Mutating a nanobody against a putative Se/S carrier protein-like domain

The nanobody covered a mostly helical surface on the putative Se/S carrier protein-like domain-containing protein from the Terrabacteria group. The patch took in the end of one helix, the short loop after it, and a second helix where hydrophobic side chains lie among charged ones. All structures and all effects on binding described here were inferred from computational prediction, and none was measured.

Target sequence: MLRKKKPAFIIAFDATTQAMATDKLCAKNGLPGRLIPVPREITAGCGFAWKSAPEDKTILIEALTKEGIEWASTHILEI

Starting nanobody: DVQLVESGGGLVQPGGSLRLSCAASESIFSGNAMAWYRQGPGEQRELVAVITIGDIPIYADSVKGRFTISRDNAKNMVYLLMSNLRPEDTAVYYCNRYRRGPWGQGTQVTVSS

Modelled complex:
């Protein structure tokens, strides 16, 4: 059964190491979101993206920045 | 009964400093990122700072370089050291875990000449 789509904050990566580092950082720190297969709308070097709620953009981007984790792009998508 | 108690607010002059404290119950504090929010007159409540489980401090752009968030896991306490205060920092300040209610009464900070 199809679930109702809603806005999500998406971080796309250039490399798998960036996605894995993000997953590890978030687990260690209790930060929101999870890895998903990268949505078709997004061109990215890594087949996984980070998905969370739109209101989580600030906490996620600041955390990745402080930890030196780079990313390719960010998006708000309905998925 | 009381799950969150914010304190330390008051009236200060521009450029002044205050240190806010938050006593949280174990159920709110343990295993959670903790945050300070504020709500100015006629405004929506906004995120000010977060301190993660791993002690990573994260700040809204409007307070970077002026505010410092910290946590004491042994005492279930969260603090917000506010420096170089401006009139626009006037608000009721609330403590909670990130993105969850319910809310305490808050502590009033007023920055005025």
């Amino acid at each position: 059964m199809l679930r109702k789509k809603k806005p999500a904050f998406i971080i796309a990566f250039d490399a798998t190491t960036q996605a894995m580092a993000t997953d590890k950082l978030c687990a260690k720190n209790g930060l929101p979101g999870r890895l998903i297969p990268v949505p078709r709308e997004i061109t990215a070097g890594c087949g996984f993206a980070w998905k969370s709620a739109p209101e989580d953009k600030t906490i996620l981007i600041e955390a990745l920045t402080k930890e030196g984790i780079e990313w390719a792009s960010t998006h708000i998508l309905e998925i | 009964d009381v799950q969150l108690v914010e304190s330390g607010g008051g009236l200060v002059q521009p450029g002044g400093s205050l240190r806010l404290s938050c006593a949280a119950s174990e159920s709110i504090f343990s295993g959670n990122a903790m945050a300070w929010y504020r709500q100015g007159p006629g405004e929506q409540r906004e995120l000010v700072a977060v301190i993660t489980i791993g002690d990573i401090p994260i700040y809204a752009d409007s307070v970077k370089g002026r505010f410092t968030i910290s946590r004491d896991n042994a005492k279930n306490m969260v603090y917000l050291l506010m420096s170089n205060l401006r009139p626009e920092d006037t608000a009721v300040y609330y403590c909670n875990r990130y993105r969850r209610g319910p809310w305490g009464q808050g502590t009033q900070v007023t920055v005025s000449s």

Residues are numbered sequentially along each chain, without an antibody numbering scheme. At the start, the binder's CDR2 did most of the touching. Its Thr52, Ile53 and Gly54 gathered around target Asn29, while Val50, Ile56, Pro57 and Ile58 lay along the target's second helix, from Ile59 to Glu67. In CDR3, Tyr98 met target Pro32, Asp56 and Ile59, and Arg99 formed salt bridges with target Glu55 and Asp56. Framework Lys64 paired with target Glu62, which also had the like-charged binder Asp61 nearby. Each round mutated the best design so far and was compared with it.

In round 1, T52Q+I53N was predicted to compromise affinity for the target. Binder Thr52 had hydrogen bonded to target Asn29, and both it and Ile53 had packed against that residue. The variant could not be placed with confidence, so its contacts were unknown. A longer side chain at 52 or a more polar one at 53 may have disturbed the fit, but the two could not be separated.

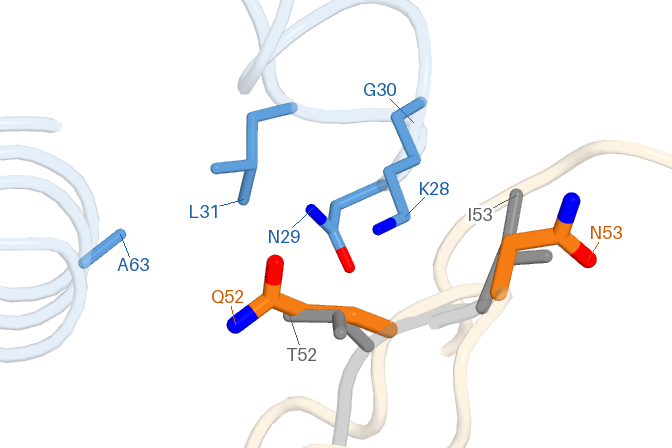
T52Q+I53N near target Lys28, Asn29, Gly30, Leu31 and Ala63, with old side chains in gray, new ones in orange and target residues in blue. Dashes in these pictures mark polar contacts in a single prediction; some don't hold up in repeat predictions, and the text doesn't count them.

Round 2 tried I56A, and the predicted effect was unfavorable for binding. Binder Ile56 had rested against target Glu67, and with alanine there was no reliable pose. A lone methyl group probably could not cover the same surface.

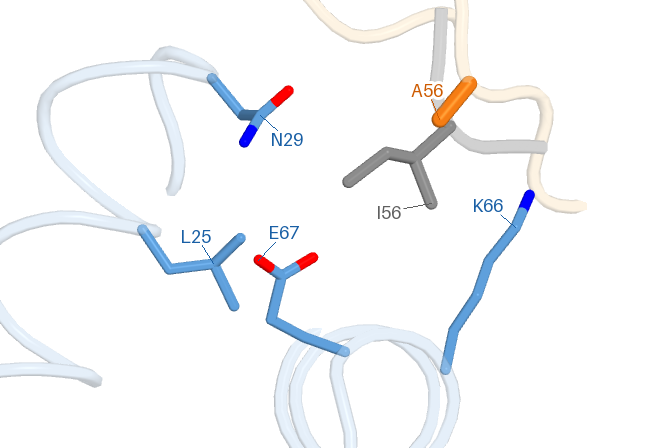
I56A beside target Leu25, Asn29, Lys66 and Glu67.

According to the structural model, T52A in round 3 decreased binding. Again the placement was uncertain. Alanine lacks both the hydroxyl and the branched shape of threonine, which suggested that the hydrogen bond to target Asn29, the packing around it, or both, mattered.

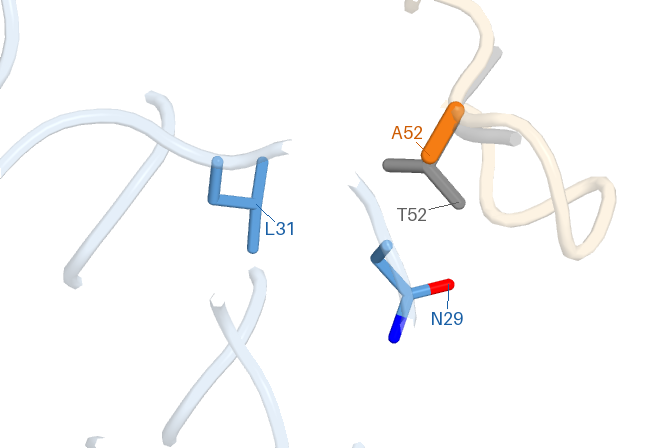
T52A with target Asn29 and Leu31.

The P57N mutation in round 4 was expected to leave affinity about the same. Binder Pro57 had hydrogen bonded to target Lys66 through its backbone, and asparagine did likewise without adding a contact. The proline ring thus seemed dispensable, but the starting design remained the best so far.

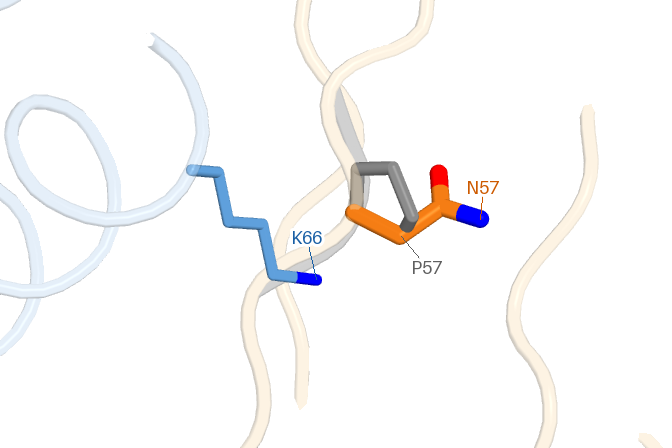
P57N next to target Lys66.

For G54E+P57D in round 5, the predicted effect was strongly favorable. Binder Glu54 kept glycine's backbone hydrogen bond to target Asn29 and added packing against Lys28 and Asn29. Binder Asp57 kept the backbone bond to target Lys66 and added a salt bridge to it, while Thr52 came to touch target Leu31. Each new carboxylate lay by a target lysine, a plausible source of the gain, though neither mutation was tested alone. Both were carried forward.

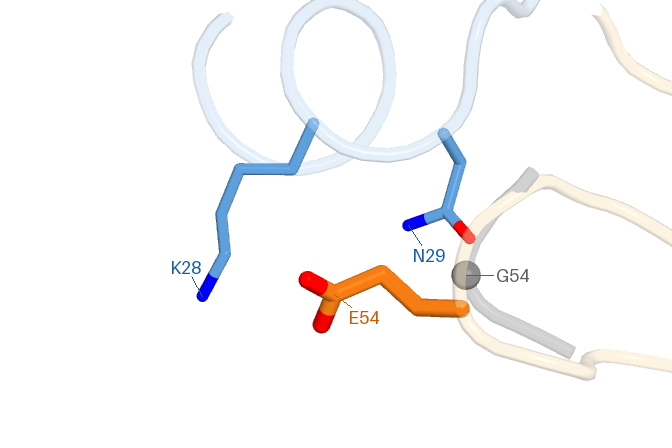
G54E alongside target Lys28 and Asn29.

In the round 6 model, I56L+D57A weakened binding. Binder Leu56 lay against target Ala63 and Lys66, where isoleucine had met Glu67. Ala57 preserved the backbone hydrogen bond to target Lys66 but gave up the salt bridge. The shifted packing, the missing charge, or both could have been responsible.

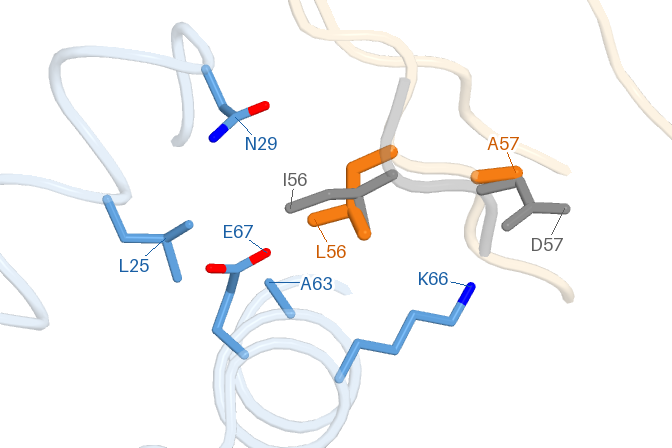
I56L+D57A with target Leu25, Asn29, Ala63, Lys66 and Glu67.

Round 7 introduced I58F, which was predicted to compromise affinity severely. Binder Ile58 had packed against target Ile59 and Glu62. Phenylalanine reached Ala63 and Lys66 as well, but binder Ile56 lost its contact with target Glu67. The ring may have been too bulky to lie against the helix without displacing its neighbor, so touching more residues did not mean a better fit.

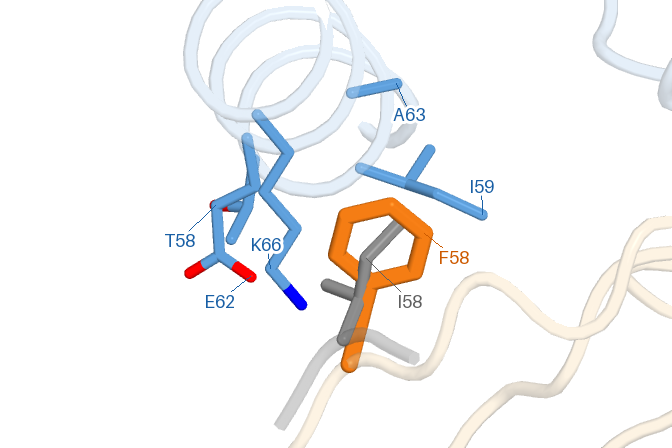
I58F against target Thr58, Ile59, Glu62, Ala63 and Lys66.

Round 8 was V50E, with a strongly unfavorable predicted effect. Binder Val50 had made a hydrophobic contact with target Ile59, and the variant yielded no trustworthy pose. Glutamate is longer than valine and charged, and probably suited this close, nonpolar spot on neither count.

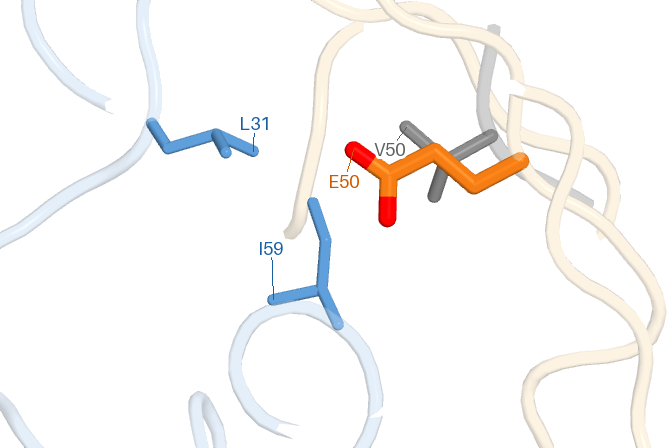
V50E facing target Leu31 and Ile59.

According to the model, D55R in round 9 increased binding. Binder residue 55 only grazed target Asn29, whether as aspartate or arginine, and the one new contact was packing between binder Tyr98 and target Asp56. The local contacts did not explain the gain. Removing a negative charge may have helped, given the acidic residues on this face of the target and the newly acidic CDR2. Arg55 joined the best design so far.

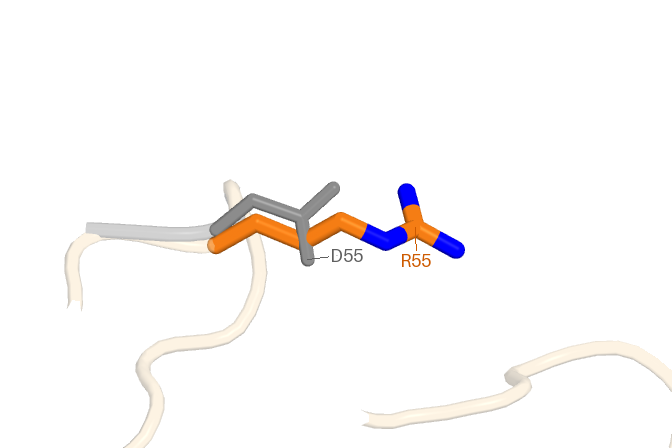
D55R, with no target residue close enough to be drawn.

The T52H+R99G pair in round 10 was predicted to cut affinity sharply. Binder Thr52 had hydrogen bonded to target Asn29 and packed against Asn29 and Leu31, while Arg99 had formed salt bridges with target Glu55 and Asp56. No dependable pose emerged. Histidine may have crowded the first site, and glycine offered no charge to the second, but their shares of the loss were unknown.

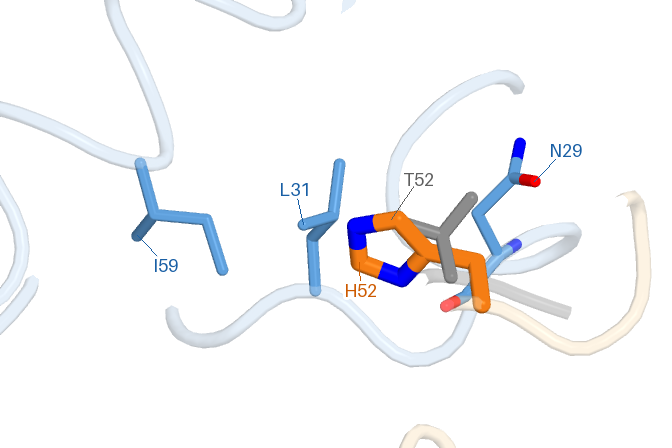
T52H near target Asn29, Leu31 and Ile59.

For I56V in round 11, the computed effect was highly unfavorable. Valine, just one carbon smaller than isoleucine, touched target Lys66 in place of Glu67. Binder Ile53 also lost a backbone-to-backbone hydrogen bond with target Asn29, and Tyr98 no longer packed on target Asp56. A small change at this position apparently altered how the wider interface sat.

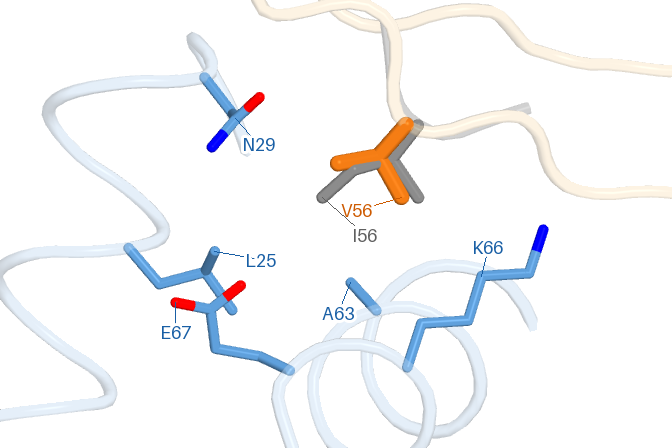
I56V among target Leu25, Asn29, Ala63, Lys66 and Glu67.

In round 12, the model indicated that I56L alone decreased binding. Leucine again traded target Glu67 for Ala63 and Lys66. Binder Ile53 lost its backbone bond and packing with target Asn29, Thr52 left target Leu31, and binder Asp61 came close to the like charge of target Glu62. Since leucine and isoleucine are isomers, shape seemed to count as well as size. The leucine might also have been enough to explain round 6.

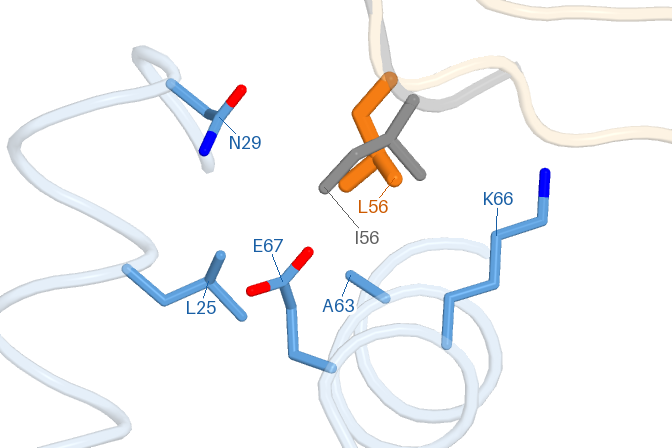
I56L with target Leu25, Asn29, Ala63, Lys66 and Glu67.

Round 13 combined V50W+D57Q, which was predicted to compromise affinity greatly. A large ring replaced the binder's small valine against target Ile59, and a neutral amide replaced the aspartate paired with target Lys66. With no convincing pose, crowding and loss of the salt bridge both remained possible causes.

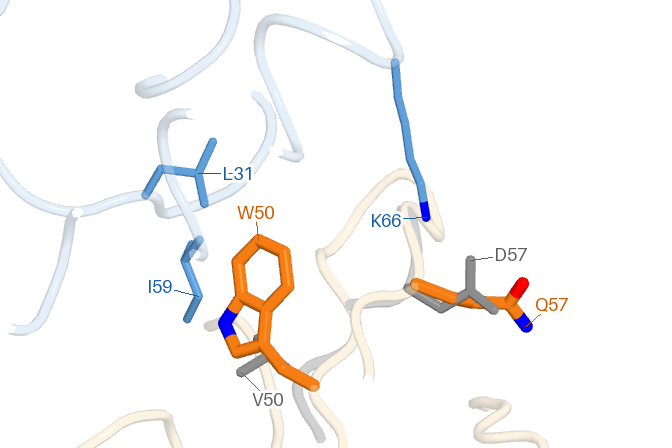
V50W+D57Q near target Leu31, Ile59 and Lys66.

Round 14 took V50W by itself, and the predicted effect was strongly unfavorable. Tryptophan kept the contact with target Ile59 and added Leu31, but binder Ile53 lost its backbone bond to target Asn29. The ring may have pushed CDR2 out of place even with Asp57 present. Together with V50E, this suggested that position 50 needed to be compact.

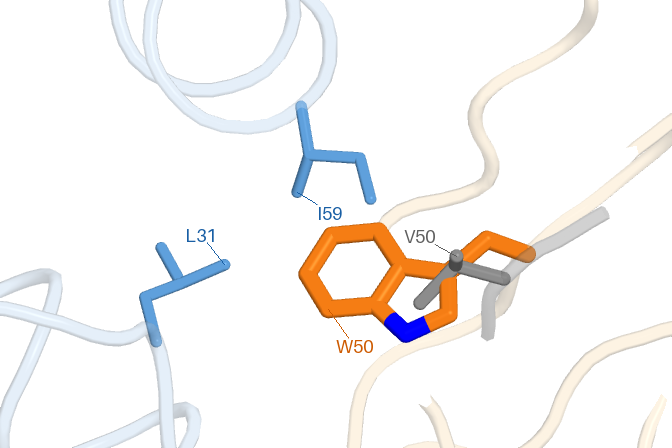
V50W against target Leu31 and Ile59.

According to the model, A33M in round 15 strengthened binding. In the binder's CDR1, Ala33 had scarcely reached target Asn29 and Gly30, whereas methionine packed against Gly30 and Leu31. Binder Ile56 gained contact with target Asn29, although Tyr98 lost its contact with target Pro32. The flexible, nonpolar side chain probably filled spare room beside the target's loop. Met33 was carried forward.

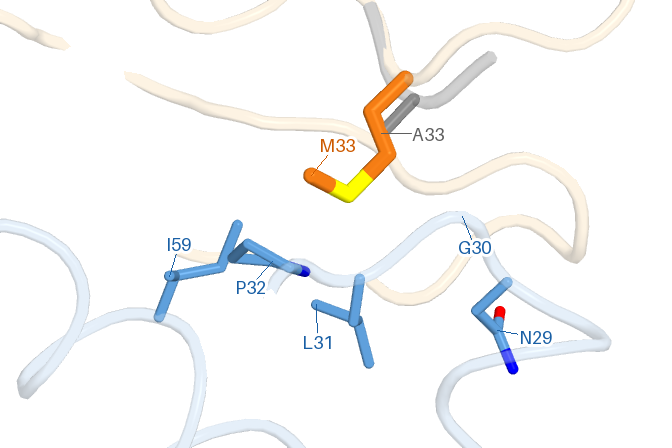
A33M beside target Asn29, Gly30, Leu31, Pro32 and Ile59.

The I53L+I56Y mutations in round 16 were predicted to lower affinity. Binder Leu53 kept the backbone bond and packing with target Asn29 and added Gly30. Tyr56 retained contact with target Asn29 and Glu67, reached Leu25 and Lys66, and hydrogen bonded to Glu67. The only loss was binder Thr52's packing on target Leu31, so the contacts did not readily account for the result or single out either mutation.

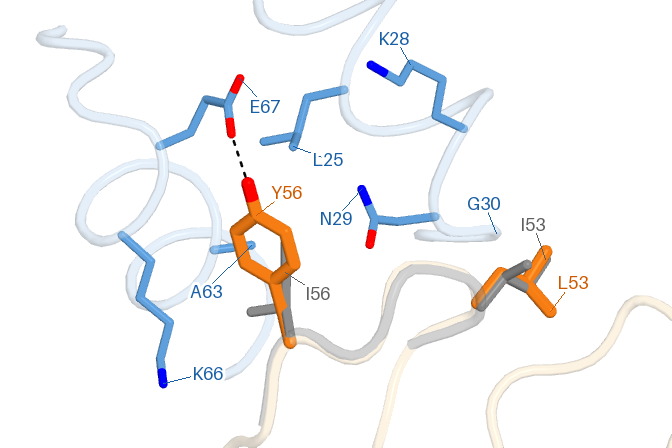
I53L+I56Y with target Leu25, Lys28, Asn29, Gly30, Ala63, Lys66 and Glu67.

For R55H in round 17, the predicted effect was roughly neutral. Like arginine, histidine only brushed target Asn29, and elsewhere binder Ile56 picked up target Ala63. Histidine is mostly uncharged at neutral pH, which fit the idea that round 9 owed more to removing aspartate than to adding a positive charge. Arg55 stayed.

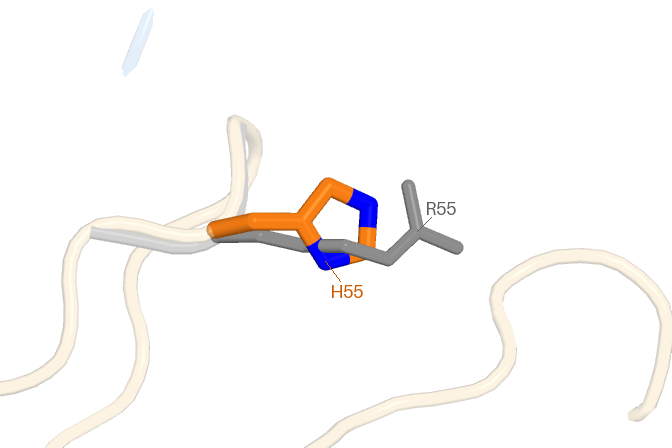
R55H, with no target residue near enough to show.

In the round 18 model, I56T+I58Y greatly decreased binding. Binder Thr56 hardly touched target Asn29 and Lys66, where isoleucine had packed on Asn29 and Glu67. Tyr58 spread from target Ile59 and Glu62 onto Ala63 and Lys66, as phenylalanine had. Binder Thr52 lost its hold on target Asn29 and Leu31, and Asp61 approached target Glu62, though Arg99 gained packing on target Asp56. Both mutations resembled earlier unfavorable ones, and either could have unseated the loop.

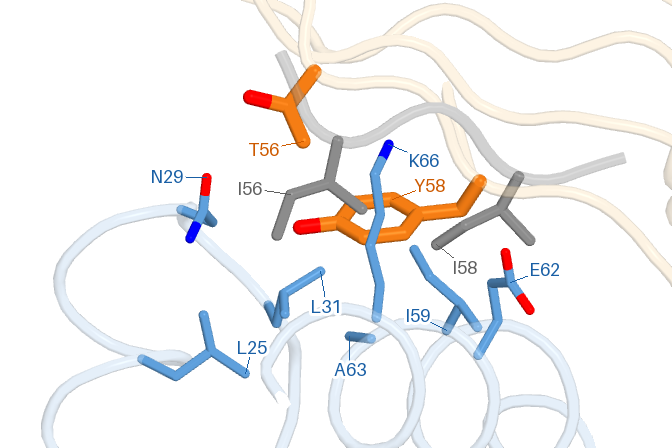
I56T+I58Y with target Leu25, Asn29, Leu31, Ile59, Glu62, Ala63 and Lys66.

In round 19, E54R+Y98E was predicted to compromise affinity heavily. Binder Glu54 had lain against target Lys28 and Asn29, while Tyr98 had hydrogen bonded to target Asp56 and packed on Asp56 and Ile59. The variant's position was uncertain. In the earlier pose, arginine would face a lysine and glutamate an aspartate, so repulsion at either site, or loss of the aromatic ring, could have contributed.

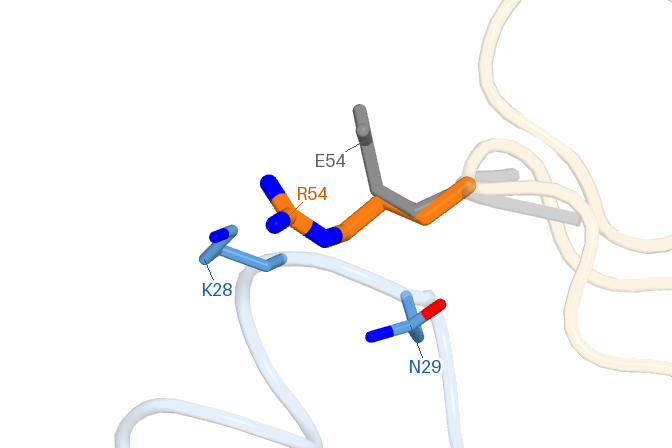
E54R near target Lys28 and Asn29, with the variant laid onto the earlier design's pose.

The best design overall came from round 15 and carried A33M+G54E+D55R+P57D. Its interface was modelled with confidence, and it was predicted to bind far better than the starting nanobody.

Final nanobody: DVQLVESGGGLVQPGGSLRLSCAASESIFSGNMMAWYRQGPGEQRELVAVITIERIDIYADSVKGRFTISRDNAKNMVYLLMSNLRPEDTAVYYCNRYRRGPWGQGTQVTVSS

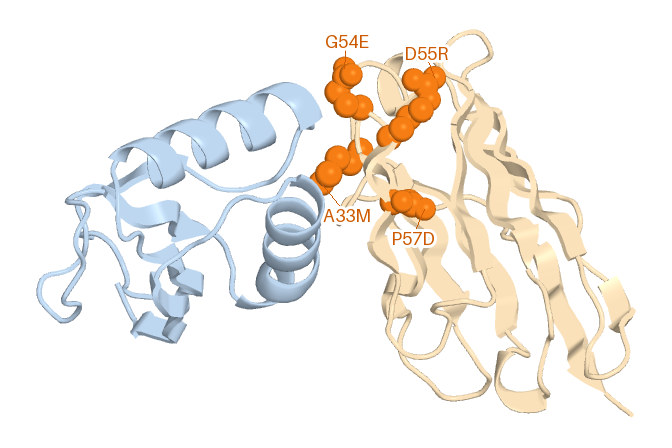
The whole final complex, with the target in pale blue, the binder in pale orange and the side chains that differ from the start as orange spheres.

For this target, the predictions favored a CDR2 seated closely around target Asn29, with binder Thr52 supplying a small hydrogen-bonding side chain and residues 53 and 54 bonding through their backbones. Along the second helix they favored compact, branched hydrophobic residues: binder Val50 and Ile58 against target Ile59, and specifically isoleucine at 56 against target Asn29 and Glu67. A longer nonpolar side chain was welcome at binder position 33, beside target Gly30 and Leu31.

Around that core, the predictions favored acidic residues at binder positions 54 and 57, facing target Lys28 and Lys66, though only as a jointly tested pair, and arginine or histidine over aspartate at 55. Binder Tyr98 and Arg99 by target Glu55 and Asp56, and binder Lys64 by target Glu62, stayed in the final interface without being tested singly. The changes to avoid were aromatic bulk at 50 or 58, glutamate at 50, loss of the threonine at 52, and even conservative replacements at 56. Extra contacts at one position tended not to pay when neighboring CDR2 residues lost theirs.